A tryptophan on a helix marks this site on the target, a histidine phosphatase family protein. Around it lies a mostly helical surface of nonpolar, polar and charged side chains, and the binder that faces it is a nanobody. Every structure and every effect on binding described here is computed rather than measured.

Target sequence: MNKTDPIMVTMLRHGAVDGRAHIFRGTLDEPLSEQGMQQMWQSVARCSTASFDTVATSPLKRCREFASVFAAQQCLPLQVLPSFGELAFGDWEGLTPDEASTRHPVEYRAFSSSHGEHAPPNGETLAQFRKRVARGWHQWLVQEAGINRLLITHAGVMRALLIELFGYTPAQAFQIALPEAACLRISLLQGLPPFLLSIN

Starting nanobody: EVQLVESGGGLVQPGGSLTLSCAASGFTFSEYNMAWYRQAPGKKRELVAFIKPTGTPYYMDSVKGRFTISRDNAKNSVYLQMNSLRAEDTAVYYCAAINDDRGLTSWGQGTLVTVSS

This is the structural model for those sequences.
Amino acid sequence: MNKTDPIMVTMLRHGAVDGRAHIFRGTLDEPLSEQGMQQMWQSVARCSTASFDTVATSPLKRCREFASVFAAQQCLPLQVLPSFGELAFGDWEGLTPDEASTRHPVEYRAFSSSHGEHAPPNGETLAQFRKRVARGWHQWLVQEAGINRLLITHAGVMRALLIELFGYTPAQAFQIALPEAACLRISLLQGLPPFLLSIN
Amino acid sequence: EVQLVESGGGLVQPGGSLTLSCAASGFTFSEYNMAWYRQAPGKKRELVAFIKPTGTPYYMDSVKGRFTISRDNAKNSVYLQMNSLRAEDTAVYYCAAINDDRGLTSWGQGTLVTVSS
């Protein structure tokens, strides 16, 4: 790779799942719904400006199920990267924010006010989560996997990357809406700060 | 060695029906997603439908309600029943075996479906 060529990363959040809406989903491994699959096909078509060189995905079904059939269609190599799995929400998995705050009010306030320094009960802290995402990101970027890359992942991972790469505060990252099948595109050129190209 | 052999293509009038079949060998069929893709002249290859090892199908909007994908794990076969065919369904149809961890394992050679008066 020429060191003057930027690496272009398109990050796609999974679509709707077969399951309860608006919960802390985390490591719950519900499959992608038919609607969710369609959302992701529509979004990637809108986000794509050039052919991708590779596809990487979270190991969770809601990401992997789209990634595998998309990579097959495009004849692209596929990597399953555990570092890009969603934050483990522990005892909050399956609960709405209201239910978690009602059931664990002290822990919920601690999580919210500390920007995640206090983990959900039996979950990951945001610091632990950001560390594994950042490590996986660095390991992936140094690979010889081409310059136009697609990552299928979760809203939490996308927010963690905004924090780690662009210096957003956790509070700022949580103010960004990343609806189902949301797409972020970034440009990475050696020696320069990363550049956020679009949020769709 | 993995082999996927499609059959059942042909010439059919608009509104007609065809059943495509794909015979698979060389891998543990029951562990793979099986899919049908198609490529019309001058167009990119596109997903039509796929079916998980459990038998759960997914359909793209363009074919939903008209096509039915099914699999027979005992015969290592996947099928695409195509009803209410339209001119825009004209394409070479490919069977694919897809592993969720490693991606595409193999393509078939394709079978041509032509929908024309």
């Amino acid at each position: 790779m020429n060191k003057t060529d930027p690496i272009m990363v398109t990050m796609l959040r999974h679509g709707a799942v077969d399951g309860r809406a608006h919960i802390f989903r985390g490591t719950l491994d519900e499959p992608l719904s038919e609607q969710g699959m369609q959302q992701m096909w529509q979004s990637v078509a809108r986000c794509s400006t050039a052919s991708f060189d590779t596809v990487a995905t979270s190991p969770l079904k809601r990401c992997r199920e789209f990634a595998s059939v998309f990579a097959a269609q495009q004849c692209l190599p596929l990597q399953v990267l555990p570092s890009f799995g969603e934050l483990a929400f522990g005892d909050w998995e399956g609960l709405t924010p209201d239910e978690a705050s009602t059931r664990h009010p002290v822990e919920y306030r601690a999580f919210s006010s500390s920007h995640g320094e206090h983990a959900p009960p039996n979950g990951e802290t945001l610091a632990q989560f950001r560390k594994r995402v950042a490590r996986g990101w660095h390991q992936w970027l140094v690979q010889e996997a081409g310059i136009n890359r697609l990552l299928i992942t979760h809203a939490g991972v996308m927010r963690a990357l905004l924090i780690e790469l662009f210096g957003y505060t956790p509070a700022q990252a949580f103010q960004i809406a990343l609806p189902e099948a949301a797409c972020l595109r970034i440009s990475l050129l050696q020696g320069l700060p990363p550049f956020l190209l679009s949020i769709n | 060695e993995v082999q996927l052999v499609e059959s059942g293509g042909g010439l059919v009038q608009p509104g007609g029906s065809l059943t495509l079949s794909c015979a698979a060998s060389g891998f543990t069929f029951s562990e793979y997603n099986m899919a049908w893709y198609r490529q019309a002249p001058g167009k990119k290859r596109e997903l039509v439908a796929f079916i998980k090892p459990t038998g759960t199908p997914y359909y793209m909007d363009s074919v939903k309600g008209r096509f039915t994908i099914s699999r027979d794990n005992a015969k290592n076969s996947v099928y695409l029943q195509m009803n209410s065919l339209r001119a825009e369904d004209t394409a070479v149809y490919y069977c694919a075996a897809i592993n969720d961890d490693r991606g595409l394992t193999s393509w078939g050679q394709g079978t041509l479906v032509t929908v024309s008066s």

Residues are numbered sequentially along each chain, not by an antibody scheme. At the start, the binder's framework residues Leu47 and Met60 rest against the target's tryptophan, Trp41. In CDR2, Phe50 covers target Met37 and Val69, Lys52 pairs with target Glu65, and Tyr58 lies against target Glu34. CDR3 runs along the target's Arg64, Ser68, Val69 and Ala72. Each variant is made from the working design, the best so far, and is compared with it.

The edit p.Ile98Tyr puts an aromatic ring in CDR3, where isoleucine lies against target Ser68, Val69 and Ala72. The variant is inferior by the score and is set aside. It yields no reliable model of the complex, but a tyrosine is plausibly too large to sit so close to the helix.

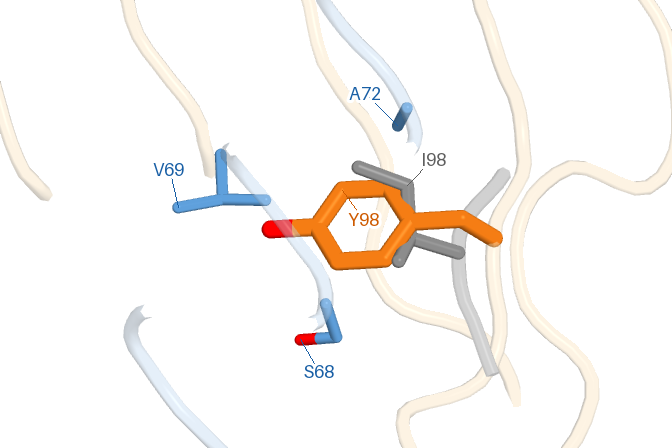
The edit p.Ile98Tyr beside target Ser68, Val69 and Ala72, with the old side chain gray, the new one orange and target residues blue. Each close-up shows one of several predicted models, with close polar atoms joined by dashes; the discussion ignores those that don't recur across predictions.

In p.Asp101Glu, a CDR3 aspartate that forms a salt bridge with target Arg64 is lengthened by one methylene. This is predicted to strengthen binding, and the variant becomes the working design. Glu101 keeps the bridge and also leans against the arginine, while the binder's Asp100 gains its own bridge to Arg64. The longer side chain may let the loop settle more comfortably around that positive charge.

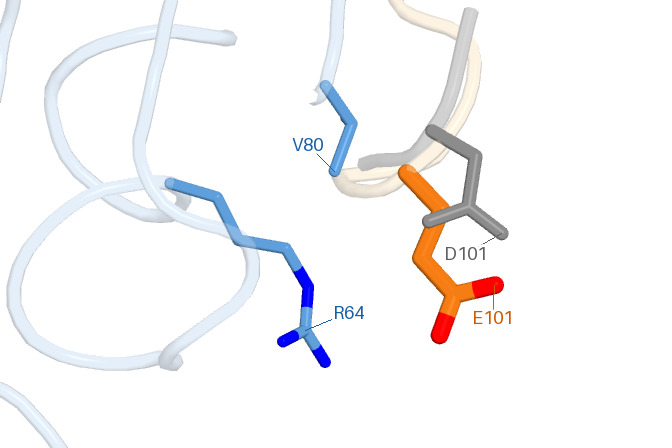
The edit p.Asp101Glu with target Arg64 and Val80.

With p.Ile98Thr, the side chain that meets target Ser68, Val69 and Ala72 stays branched but becomes smaller and polar. Predicted binding weakens greatly, so isoleucine stays. The complex cannot be modelled with confidence. Threonine probably offers too little nonpolar surface to cover the target's valine.

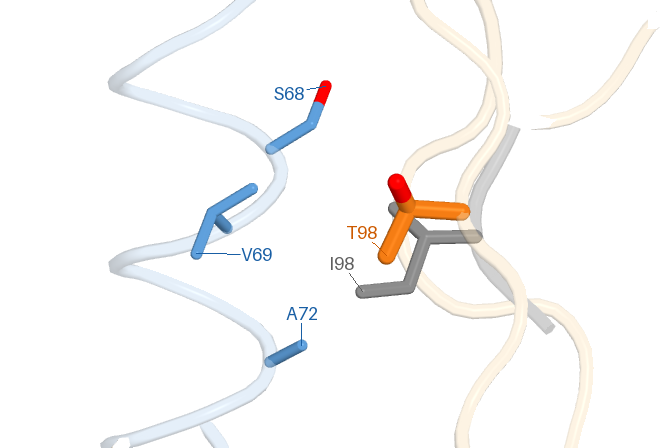
The edit p.Ile98Thr with target Ser68, Val69 and Ala72.

The variant p.Tyr58Phe+p.Glu101Ser removes the hydroxyl from a CDR2 ring that now touches target Glu34, Met37 and Trp41, and replaces the glutamate paired with target Arg64. It is superior by the score, and both edits are carried forward. Phe58 keeps the ring's partners and adds target Gln38, whereas Ser101 only grazes target Arg64 and Val80. Binder Asp61 loses a hydrogen bond to target Gln38, and binder Ile98 leaves target Ala72. A less polar ring may suit the methionine and tryptophan, and the bridge from position 101 appears dispensable, but neither edit can be credited alone.

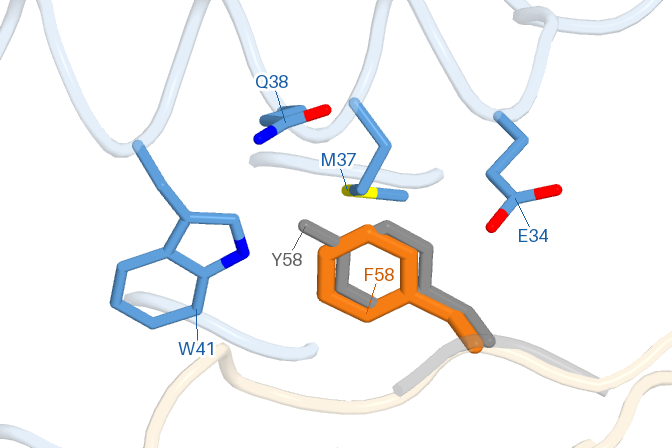
The edit p.Tyr58Phe with target Glu34, Met37, Gln38 and Trp41.

Also in CDR2, p.Phe50Trp enlarges the ring that covers target Met37 and Val69. By the score the variant is far inferior, and phenylalanine is retained. No dependable arrangement of the two chains emerges, perhaps because an indole overfills a space that fits a phenyl ring.

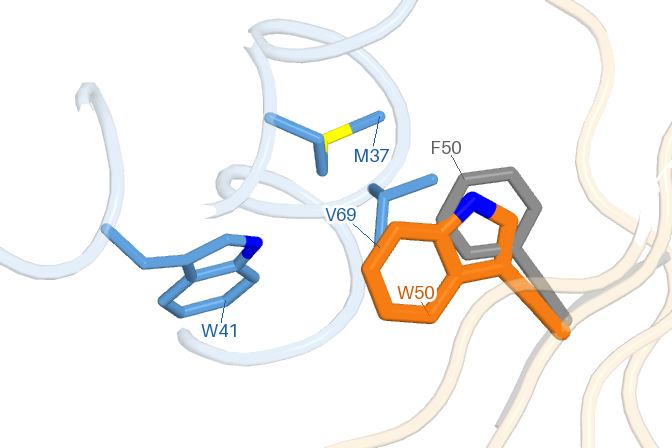
The edit p.Phe50Trp with target Met37, Trp41 and Val69.

The edit p.Gly103Lys adds a long, charged side chain where a CDR3 glycine just brushes the target's strand residues Leu78 and Val80. It is predicted to weaken binding greatly and is dropped. Its contacts are uncertain. There may be no room for lysine, or the loop may need a backbone shape that glycine adopts most easily.

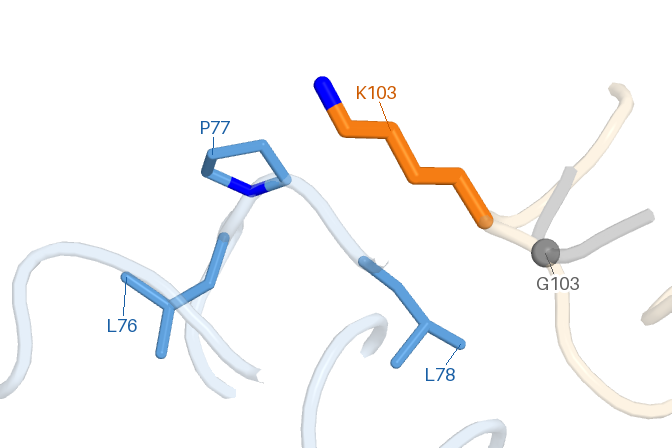
The edit p.Gly103Lys, laid onto the earlier design's pose, with target Leu76, Pro77 and Leu78.

In p.Ile98Leu+p.Asp100Pro, two CDR3 residues change together. The isoleucine touches target Ser68 and Val69, and the aspartate bridges to target Arg64 while lying near the like charge of target Glu65. The pair is far inferior by the score and is not kept. No trustworthy complex is obtained. Altered branching, lost charge or proline's constraint on the backbone could each contribute.

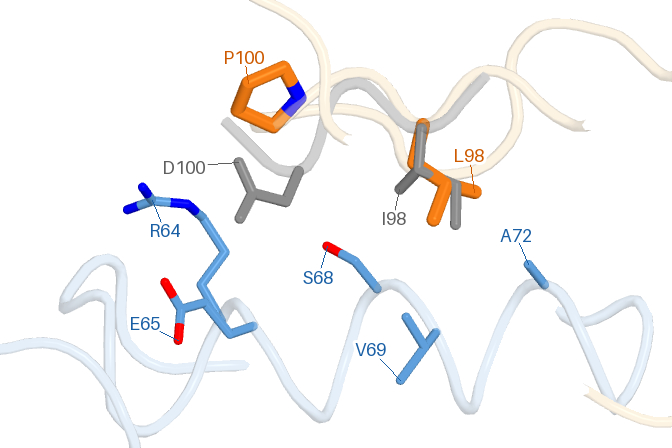
The edits p.Ile98Leu+p.Asp100Pro with target Arg64, Glu65, Ser68, Val69 and Ala72.

The binder's Phe58 spans target Glu34, Met37, Gln38 and Trp41, and p.Phe58Leu makes it aliphatic. Binding is predicted to weaken sharply, so the ring remains. Although the variant cannot be placed reliably, the result suggests that nonpolar character is not enough here without the breadth of a flat ring.

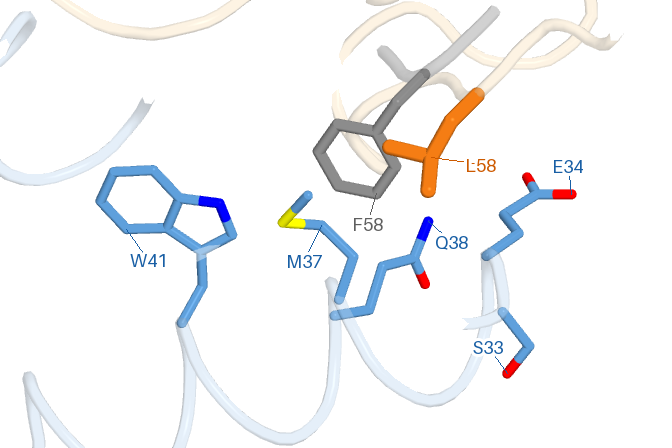
The edit p.Phe58Leu with target Ser33, Glu34, Met37, Gln38 and Trp41.

The edit p.Ile98Tyr recurs, now alongside binder Phe58 and Ser101, with the isoleucine resting on target Ser68 and Val69. In this setting it is far inferior by the score and is discarded. Again there is no credible model of its contacts, and crowding against the helix remains a reasonable guess.

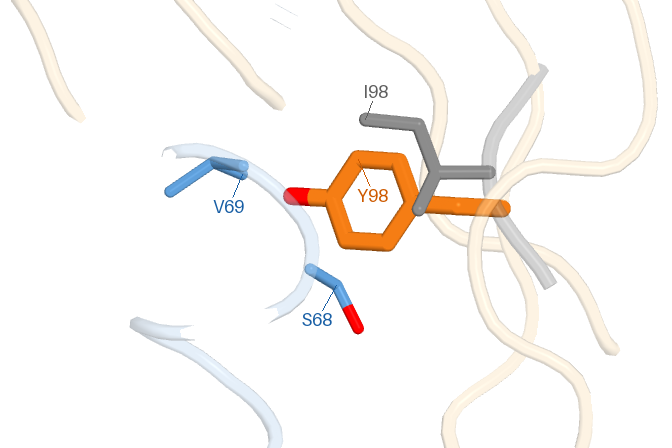
The edit p.Ile98Tyr with target Ser68 and Val69.

With p.Ser101Val, a small nonpolar group replaces the serine that skims target Arg64 and Val80. Predicted binding is essentially unchanged, and the working design keeps serine. Val101 settles against the arginine, binder Asp61 regains its hydrogen bond to target Gln38, and binder Ile98 returns to target Ala72. These added contacts bring no evident net benefit.

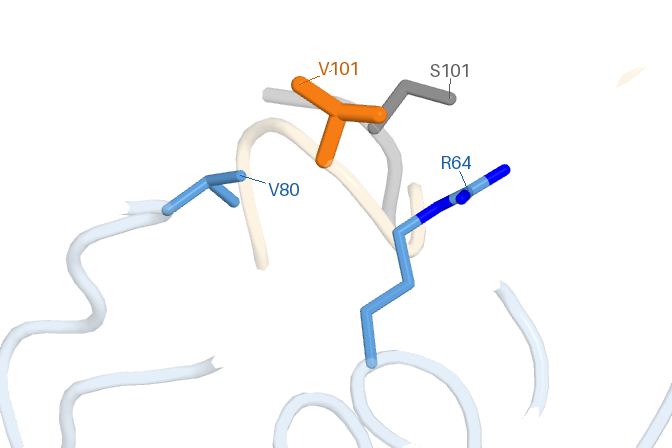
The edit p.Ser101Val with target Arg64 and Val80.

In CDR1, p.Asn33Ile swaps an amide that has no persistent contact with the target for a branched hydrocarbon. The edit is predicted to strengthen binding greatly and joins the working design. Ile33 has no persistent contact either, so the interface contacts do not explain the gain. It might act within the nanobody by steadying neighbouring loops.

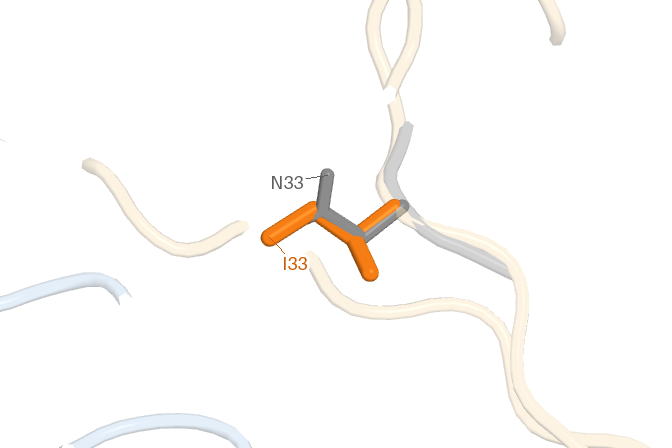
The edit p.Asn33Ile, with no target residue close enough to be drawn.

The variant p.Phe58Gln+p.Asp100Trp replaces both the ring lying across target Glu34, Met37, Gln38 and Trp41 and the acid paired with target Arg64. It is far inferior by the score, and neither edit is kept. Gln58 still meets Glu34 and Met37 but no longer the rest of that patch. Trp100 lies against target Lys61, Arg64 and Glu65, with a backbone hydrogen bond to Arg64 but no salt bridge. Elsewhere, the backbone of binder Tyr59 bonds to target Gln38, and binder Ile98 picks up target Ser68. The new contacts apparently fail to repay the loss of the ring, the charge or both.

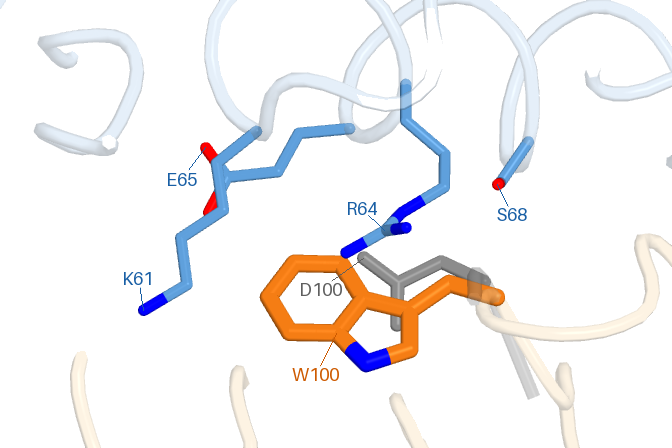
The edit p.Asp100Trp with target Lys61, Arg64, Glu65 and Ser68.

The edit p.Asp100Asn neutralizes the acid that bridges to target Arg64 near target Glu65, while nearly preserving its shape. It is predicted to weaken binding, and aspartate stays. Asn100 still rests on the arginine, makes a backbone hydrogen bond to it and also bonds to target Ser68. The salt bridge thus seems worth more than these bonds and the relief from a nearby like charge combined.

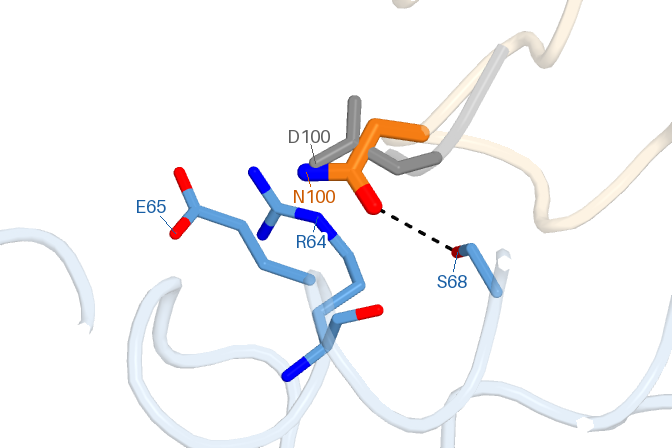
The edit p.Asp100Asn with target Arg64, Glu65 and Ser68.

With p.Phe58Glu, an acid takes the place of the ring on target Glu34, Met37, Gln38 and Trp41. The variant proves far inferior by the score and is set aside. Of those partners, Glu58 retains only Glu34, which shares its charge, although binder Leu47 gains contact with target Val69. Repulsion probably compounds the loss of nonpolar packing.

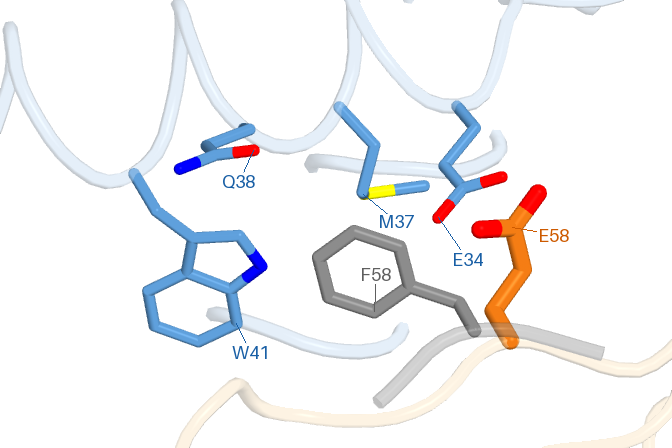
The edit p.Phe58Glu with target Glu34, Met37, Gln38 and Trp41.

The edit p.Asp100Lys reverses the charge of the residue that pairs with target Arg64 and sits near target Glu65. A large weakening of binding is predicted, leaving the working design as it is. The bound geometry is unresolved, but repulsion from the arginine may outweigh any attraction to the glutamate.

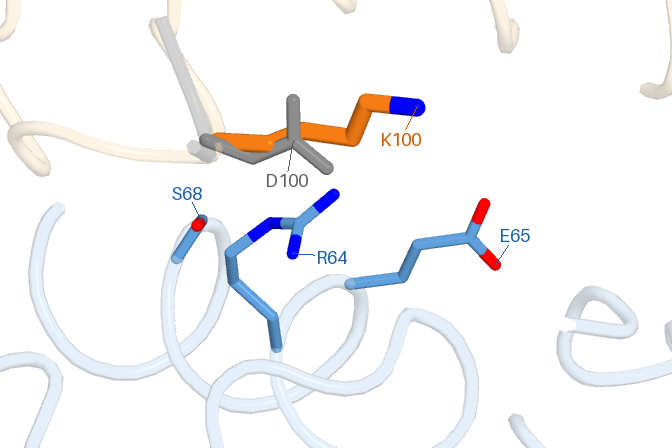
The edit p.Asp100Lys with target Arg64, Glu65 and Ser68.

In p.Ser101Met, a long, flexible, nonpolar side chain replaces the serine at the fringe of target Arg64 and Val80. The two designs are about level by the score, so serine remains. Methionine makes the same glancing contacts, which suggests that its extra length goes unused. Binder Lys52 loses a hydrogen bond to the backbone of target Leu32, and binder Asp100 is no longer close to target Glu65.

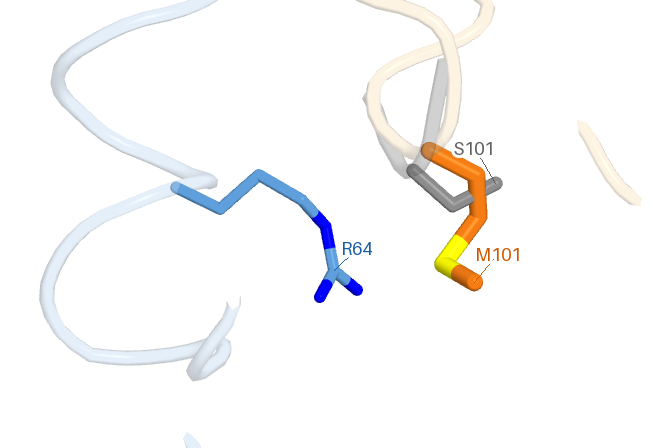
The edit p.Ser101Met with target Arg64.

The edit p.Ser101Gln sets a polar amide in the same place, where serine lightly meets target Arg64 and Val80. Predicted binding holds steady, and the edit is not adopted. Gln101 also only brushes those residues, while binder Asp100 again sits clear of target Glu65. The position seems too peripheral to discriminate among these neutral side chains.

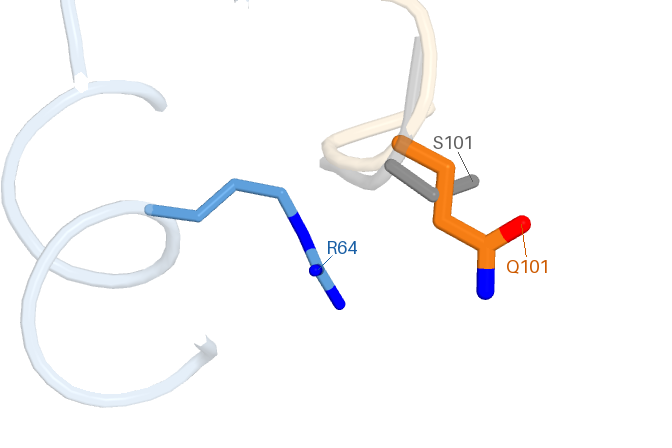
The edit p.Ser101Gln with target Arg64.

The best design of the series is p.Asn33Ile+p.Tyr58Phe+p.Asp101Ser relative to the start. It is far superior to the starting nanobody by the score, and its interface is predicted with confidence.

Final sequence: EVQLVESGGGLVQPGGSLTLSCAASGFTFSEYIMAWYRQAPGKKRELVAFIKPTGTPFYMDSVKGRFTISRDNAKNSVYLQMNSLRAEDTAVYYCAAINDSRGLTSWGQGTLVTVSS

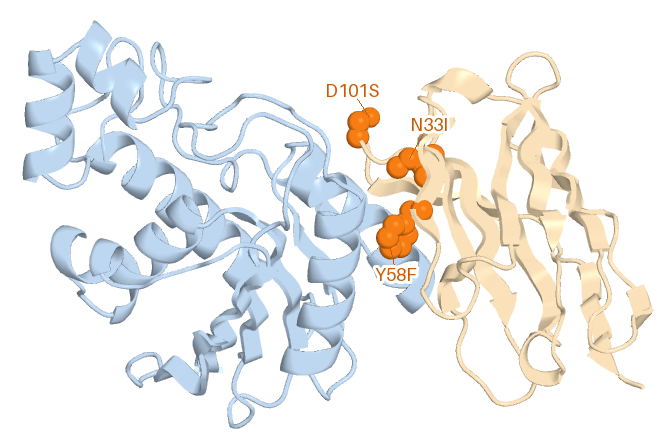
The whole final complex, with the target pale blue, the binder pale orange and the side chains that differ from the start as orange spheres.

The predictions favor a binder that covers the target's Met37, Trp41 and Val69 with nonpolar side chains of closely matched size. On the binder, that means phenylalanine at 50 and 58 and isoleucine at 98, supported by Leu47 and Met60. They disfavor tryptophan at 50, leucine or glutamate at 58, and tyrosine or threonine at 98.

Around this patch they favor complementary charges. Binder position 100 does best as an aspartate facing target Arg64, with a neutral amide costly and a lysine much more so. The final model also pairs binder Lys52 with target Glu65 and binder Lys64 with target Glu34, while binder Tyr37, Arg45, Thr105 and Trp107 gather around target Ala72, though no variant tests these residues.

At the binder's margins, position 101 accepts serine, valine, methionine or glutamine about equally, whereas position 103 is better left as glycine than given a lysine. Isoleucine is strongly preferred to asparagine at 33, so predicted binding to this target also depends on a residue that makes no steady contact with it.